# Nanobody variants against a DUF3572 protein

The target is a DUF3572 domain-containing protein from Sphingomonadales.

Target sequence: MGSGCVSPPRLGPTVHQNNGTLTITAETHHHSGDADTLALSALGWVLADDDRAERLLSLTGLTPETLRDNLTERSTLAAVLDYLAGHEPDLLLAADALNVAPDRLAAARQELSA

Starting nanobody, numbered sequentially along the chain: QVQLVESGGGMVQPGGSLRLSCAASGFPVFMHLMSWVRRAPGKGPEWVSDITLVNGNTYYADSVKGRFTISRDNAKNTLYLQMNSLKPEDTALYYCVKTSGRDGEISYSWGQGTQVTVSS

Structure prediction before any mutation:
Amino acid sequence: MGSGCVSPPRLGPTVHQNNGTLTITAETHHHSGDADTLALSALGWVLADDDRAERLLSLTGLTPETLRDNLTERSTLAAVLDYLAGHEPDLLLAADALNVAPDRLAAARQELSA
Amino acid sequence: QVQLVESGGGMVQPGGSLRLSCAASGFPVFMHLMSWVRRAPGKGPEWVSDITLVNGNTYYADSVKGRFTISRDNAKNTLYLQMNSLKPEDTALYYCVKTSGRDGEISYSWGQGTQVTVSS
């Protein structure tokens, strides 16, 4: 794709470089079902931005080590969705990035408690 | 403080293999998009491979697909690039790159690079 010389670094489908403007996105799936998978995608979206990541960790009390060790725990995944529910601008942005309605994230949170 | 230290480079004949390592400190590799980028003599940087944060999905440039494998060990906080079936055109300085985002603004942290030379 590059013209005349080496192409700009292409950082894969989750990060794209284009003339000094880049977009970081967590890898996402279009979800209409599995609450666990949606919460993991939302976690990836939160962590992709350093400010959101710091807020998540600060507000939930999670550490990088506990996240790494407890990714399959529904309580950890629920904490991620609770973070988003408490911050409407991020909730709306996450829903858009994940290609789901914001209500789907609320439903997923409830499913993790069932 | 963020630090990335690449190793494992060297001279190898065409068709040979090398495994590059990138020891990271000051941040958890699990929480960031990590990449290998290379610079061949007289050329600008060329993206080689990515591994995504959290889920660890992997992506490759067409020129290396099927020959190179990116991986990470989250417990050791280390990124790897297994390079097989090496060709002379793979000769380059290989960098480990951490991508960070902050409110839509992207920044990169680069290691010093490790030299890979493929020649008969």

All structures and outcomes here are computed rather than measured, so every ranking is a prediction.

## CDR3 and its neighbouring loops

The first variant makes two swaps in the binder's CDR3, G104P and Y108N. In the starting design, our baseline, G104 grazes target D49 and Y108 rests on target L11. The variant ranks worse and has no reliable pose. Asparagine may cover leucine poorly, or proline may restrict a loop that needs glycine's flexibility.

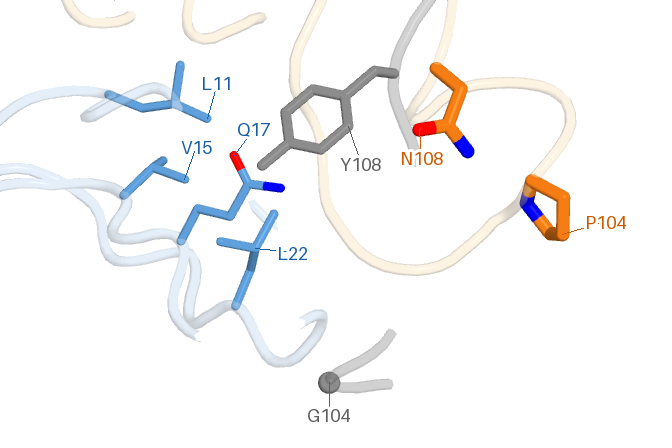
Y108N and G104P overlaid on the earlier pose near target L11, V15 and L22, with old side chains gray, new ones orange and target residues blue. These views use one predicted model apiece and draw its polar contacts as dashes; some don't hold up in repeat predictions, and the text doesn't count them.

T99V and R102G also fall in CDR3. Binder T99 lies against target I24, while R102 forms salt bridges with target D50, D51 and E54. This pair ranks worse, and its placement is uncertain. Removing a positive charge from an acidic patch is the likelier cause, though the valine could contribute.

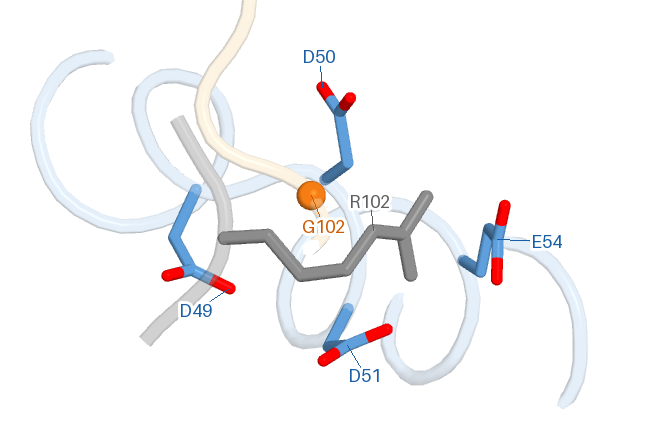
R102G on the earlier pose, beside target D49, D50, D51 and E54.

Next come L53T in CDR2 and S100W in CDR3. Binder L53 sits on L47 and A48 of a target helix, and S100 only brushes target D50. The ranking is worse, with no trustworthy pose. Either reduced hydrophobic cover or the bulk of tryptophan could be responsible.

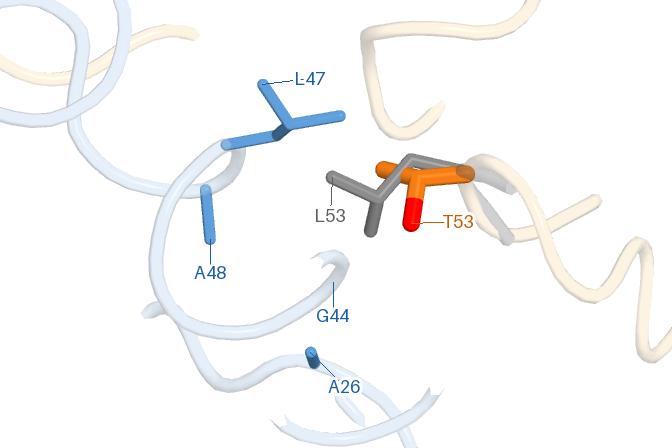
L53T on the earlier pose, near target A26, G44, L47 and A48.

S100I changes just that serine at the edge of target D50. It ranks worse, and the model cannot place it confidently. A branched, nonpolar side chain plausibly makes a poor neighbour for a carboxylate.

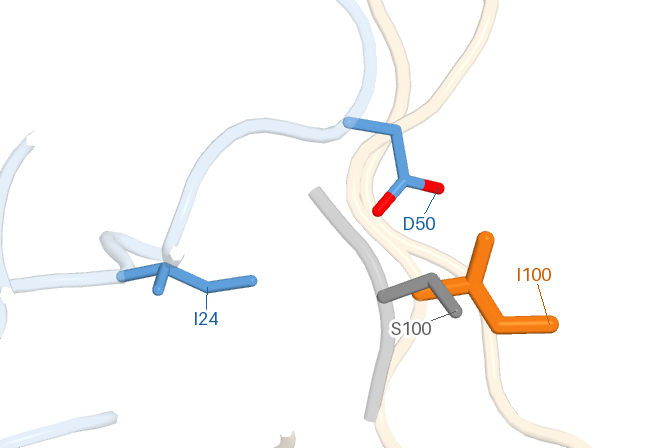
S100I on the earlier pose, with target I24 and D50.

D50Y and R102Y replace two charged binder residues. The binder's own D50, in CDR2, hydrogen bonds to the backbone of target G12, and R102 pairs with the target's acidic patch. The result is worse, without a settled pose. Tyrosine cannot reproduce arginine's salt bridges and is much larger than aspartate, so both swaps are suspect.

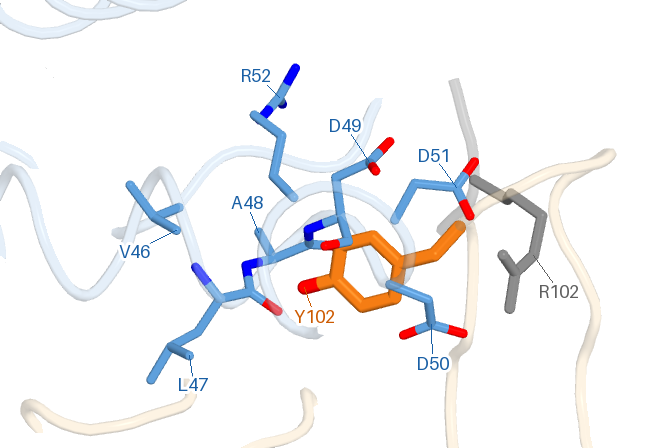
R102Y on the earlier pose, along the target stretch from V46 to R52.

L33P and L53P put prolines into CDR1 and CDR2. Binder L33 skims target L11, while L53 covers target L47 and A48. The variant falls below the baseline, and its contacts are uncertain. Proline removes a backbone NH as well as leucine's reach, which might disturb either loop.

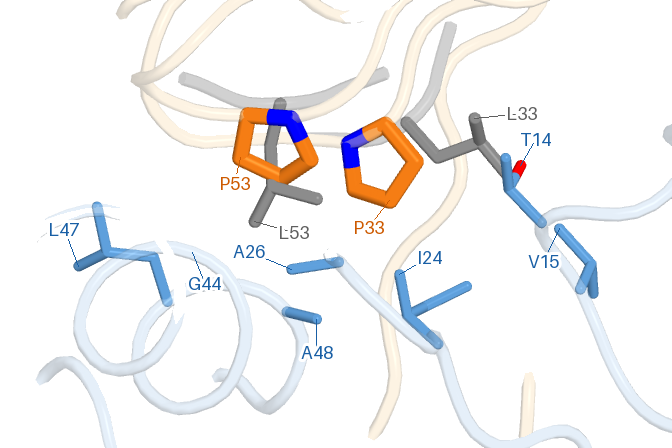
L53P and L33P with target T14, I24, L47 and A48.

L33M revisits the binder position near target L11, together with V54Y in CDR2, where valine lightly touches target G44, L47 and L71. This combination ranks worse and yields no dependable pose. The tyrosine may crowd the target helix, but its effect cannot be separated from the methionine's.

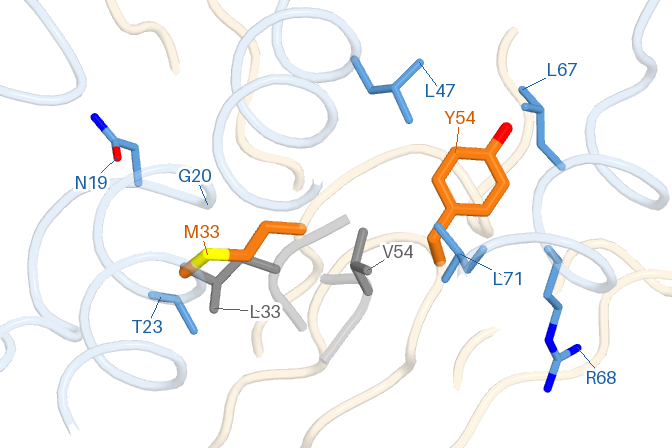
V54Y and L33M with target T23, L47, L67 and L71.

S100Y puts an aromatic ring in place of the binder serine beside target D50. It ranks worse, with no clear placement, so the starting design remains the baseline. As with isoleucine, bulky uncharged groups seem ill suited here.

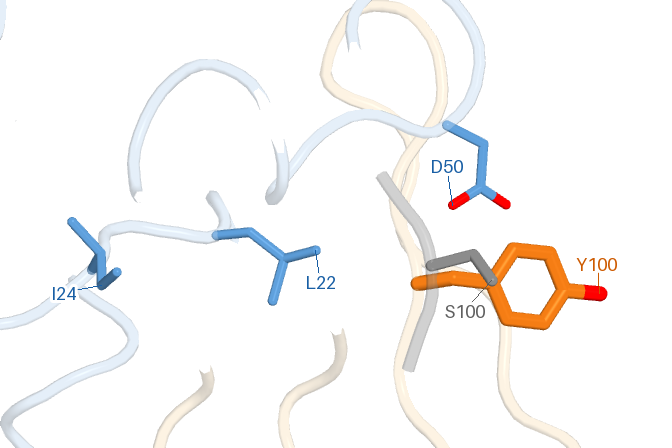
S100Y with target L22, I24 and D50.

G101K and D103S flank the binder's R102. G101 makes a backbone-to-backbone hydrogen bond with target D50, and the backbone of D103 bonds to target D49. This variant ranks far better and becomes the baseline, with both swaps carried forward.

K101 keeps the backbone bond, adds a hydrogen bond to the backbone of target L22 and lies against target I24. S103 hydrogen bonds to target D51. The pose also shifts: binder W47 gains target P13, binder D50 bonds to target T14 and binder N74 meets target R68, while binder P45 leaves target P9. Lysine's reach and the removal of a negative charge near the acidic patch could both help, and neither swap can take sole credit.

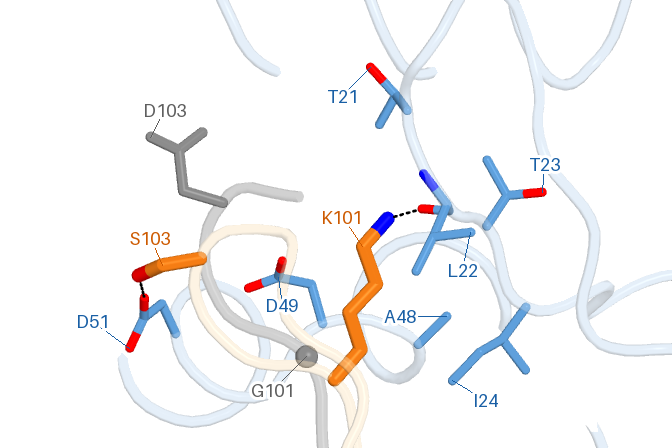
G101K and D103S with target L22, I24, D49 and D51.

## CDR1 and the target's helical face

P28Y changes a CDR1 proline that rests on target P64. It ranks far better than the baseline and is carried forward too. Y28 keeps that contact and extends to target E65, both packing against it and forming a hydrogen bond, although binder F30 loses target L71. The larger ring probably helps by covering more of the helix.

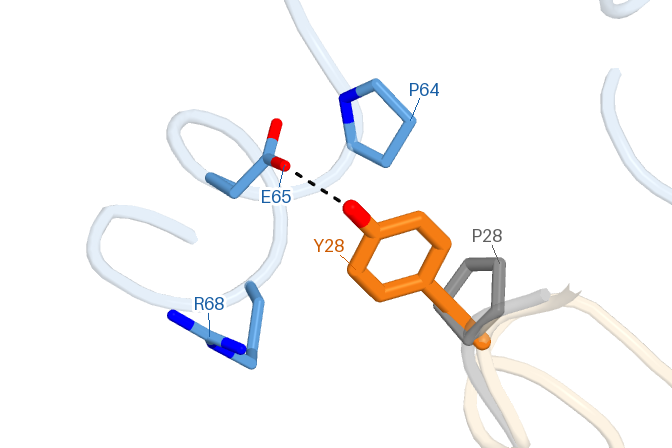
P28Y with target P64, E65 and R68.

V54F and T99F add rings to CDR2 and CDR3. In the current pose, binder V54 nestles against target L43 and G44, and T99 contacts target I24. The variant ranks far worse, and no credible pose emerges. One or both sites may lack room for phenylalanine, which would fit the earlier variant containing V54Y.

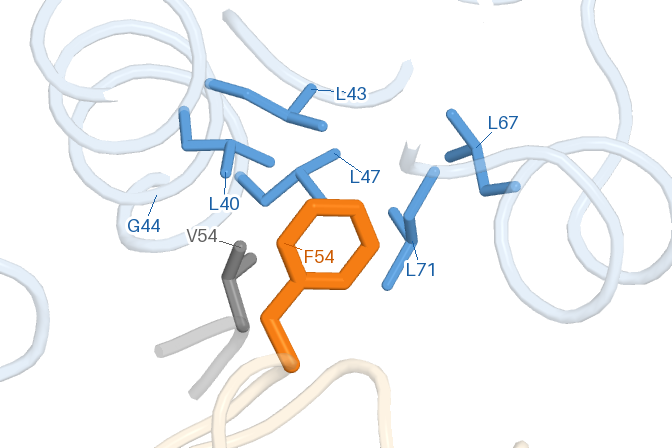
V54F with target L40, L43, G44 and L47.

M31F and L33P both alter CDR1. Binder M31 touches target L47 and P64, and L33 now lies on target T14 and I24. The outcome is far worse, with the binder's position unresolved. A rigid ring may not fit where flexible methionine does, or proline may disrupt the loop's base.

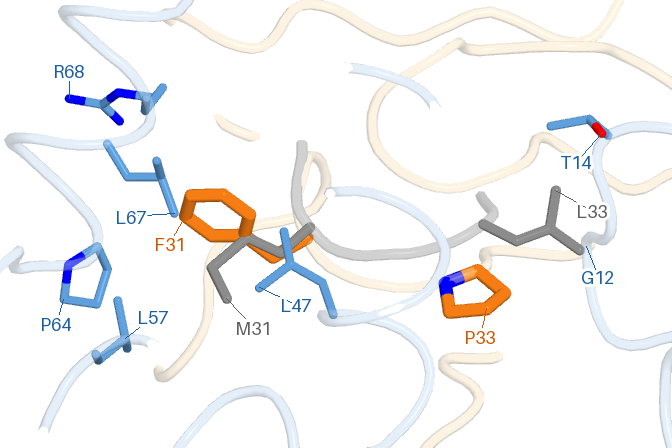
M31F and L33P with target T14, L47, L57 and P64.

Y28F removes the hydroxyl from the binder ring that covers target P64 and bonds to E65. It comes with S100R, where serine just reaches target I24 and D50. The pair ranks about the same, and the baseline stays.

F28 contacts target P64, E65 and R68 without the hydrogen bond, and R100 forms a salt bridge with target D50. Binder F30, K101 and I106 pick up target L71, D49 and V15 respectively, while S103 loses a hydrogen bond to target D51. Gains and losses may cancel. Position 100 evidently accepts a large residue here, perhaps because arginine is flexible and positive, or because the pose has moved since the earlier swaps.

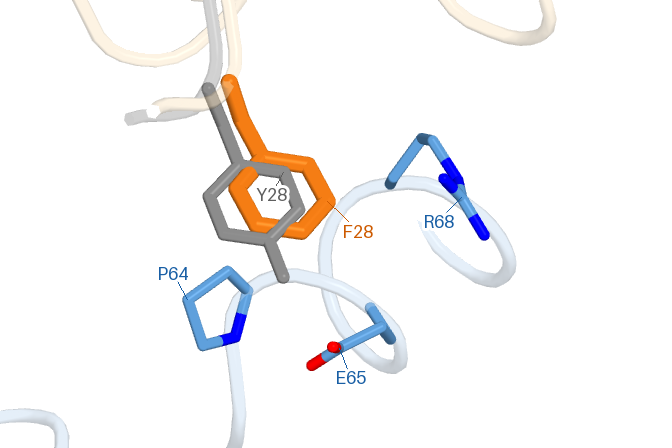
Y28F with target P64, E65 and R68.

## CDR2 and the interface rim

N55R replaces a CDR2 asparagine that hydrogen bonds to target E27. The ranking is essentially unchanged, and the swap is not kept. R55 makes a salt bridge with target E27, lies along target L40 and bonds to target S41, while binder T52 gains target A26. These added contacts do not explain the flat result, though the cost of desolvating and ordering arginine might offset them.

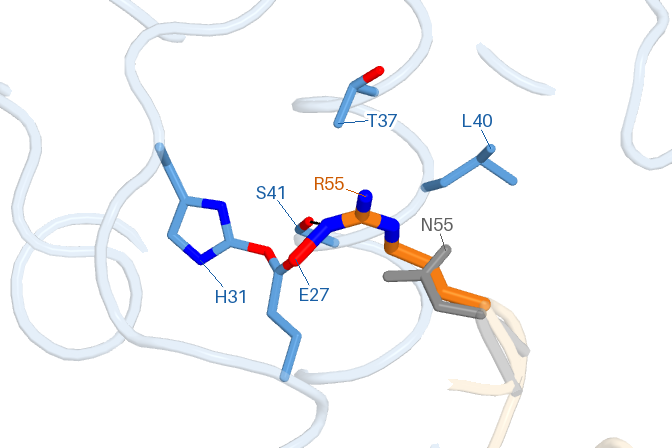
N55R with target E27, L40 and S41.

L53I moves the branch point of a binder side chain that touches target A26, G44, L47 and A48. It comes out roughly level with the baseline, which stands. I53 retains only target L47 and A48. Elsewhere, binder Y108 gains target P8 and N55 loses its bond to target E27. Leucine's exact shape appears dispensable.

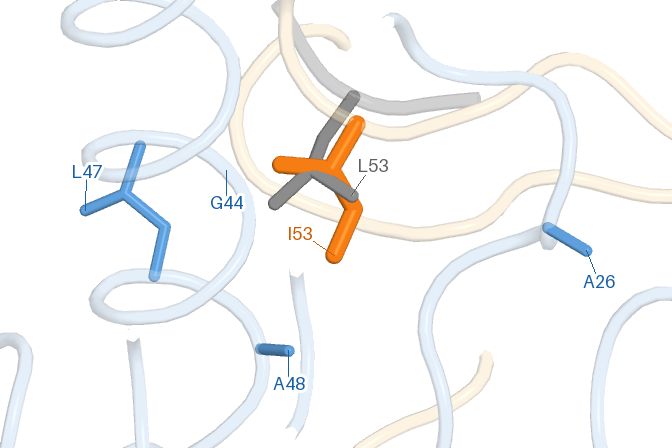
L53I with target A26, G44, L47 and A48.

L53T and N55L make that same helix-facing binder position polar and remove the amide that bonds to target E27. They rank about the same and are not carried forward. T53 hydrogen bonds to the backbone of target G44, and L55 settles on target L40 and S41. Binder Y108 gains target P8, while T99 loses target I24. The new contacts may compensate for the old. Threonine's tolerance here casts suspicion on S100W in the earlier pairing, although the baseline differs.

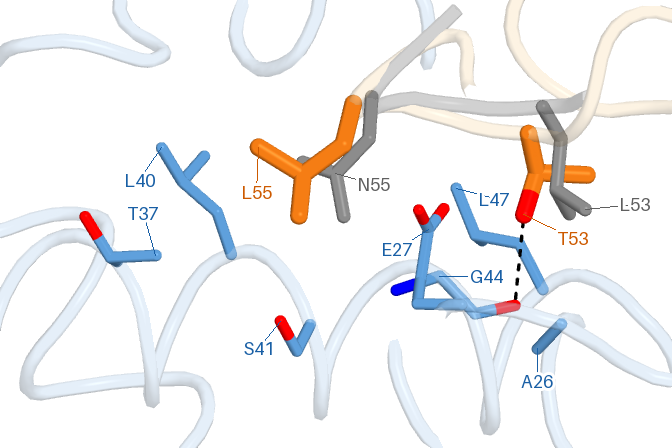
L53T and N55L with target E27, L40, S41 and G44.

Y59F and I106V trim side chains in CDR2 and CDR3. Binder Y59 is marginally in contact with target T14 and T28, and I106 sits on target L22 and I24. The rank hardly moves, so the baseline holds. Neither new residue keeps a consistent target contact. Binder R102 gains packing against target D51, and the backbone bond of S103 moves from target D51 to D49. Binder N55 and T99 lose target E27 and I24 respectively. These rim contacts seem to contribute little, or the CDR3 adjustment makes up for them.

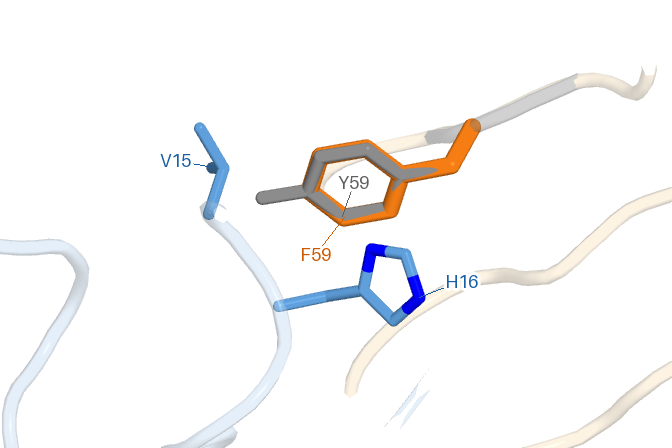
Y59F near target V15 and H16, with the old binder overlaid on the new pose.

## The whole interface

The best design carries P28Y, G101K and D103S. It ranks far better than the start, and its interface is confidently predicted.

Final sequence: QVQLVESGGGMVQPGGSLRLSCAASGFYVFMHLMSWVRRAPGKGPEWVSDITLVNGNTYYADSVKGRFTISRDNAKNTLYLQMNSLKPEDTALYYCVKTSKRSGEISYSWGQGTQVTVSS

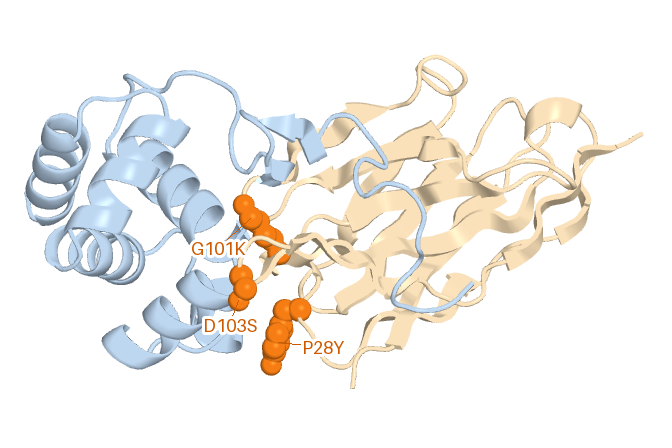
The final complex, with the target pale blue, the binder pale orange and the side chains changed by P28Y, G101K and D103S as orange spheres.

The predictions favor a positively charged CDR3 against the target's acidic D50, D51 and E54. Binder R102 supplies the salt bridges, K101 reaches the backbone of target L22, and a small, neutral hydrogen-bonding residue suits position 103. In CDR1 they favor an aromatic ring at 28 over target P64 and E65, with the hydroxyl possibly optional.

Between these sites, the modelled interface uses moderately sized side chains at binder 31, 33, 53, 54 and 99 to cover target I24 and the helix from L43 to A48. Binder W47 and D50 hold the target loop from L11 to T14. Binder positions 53, 55, 59 and 106 allow some variation without a predicted gain.

The rankings argue against bulky uncharged residues at binder 100, at least in the starting pose. From paired swaps only, they also discourage losing R102, placing rings at 31, 50, 54 or 99, shrinking Y108, and putting proline at 33, 53 or 104.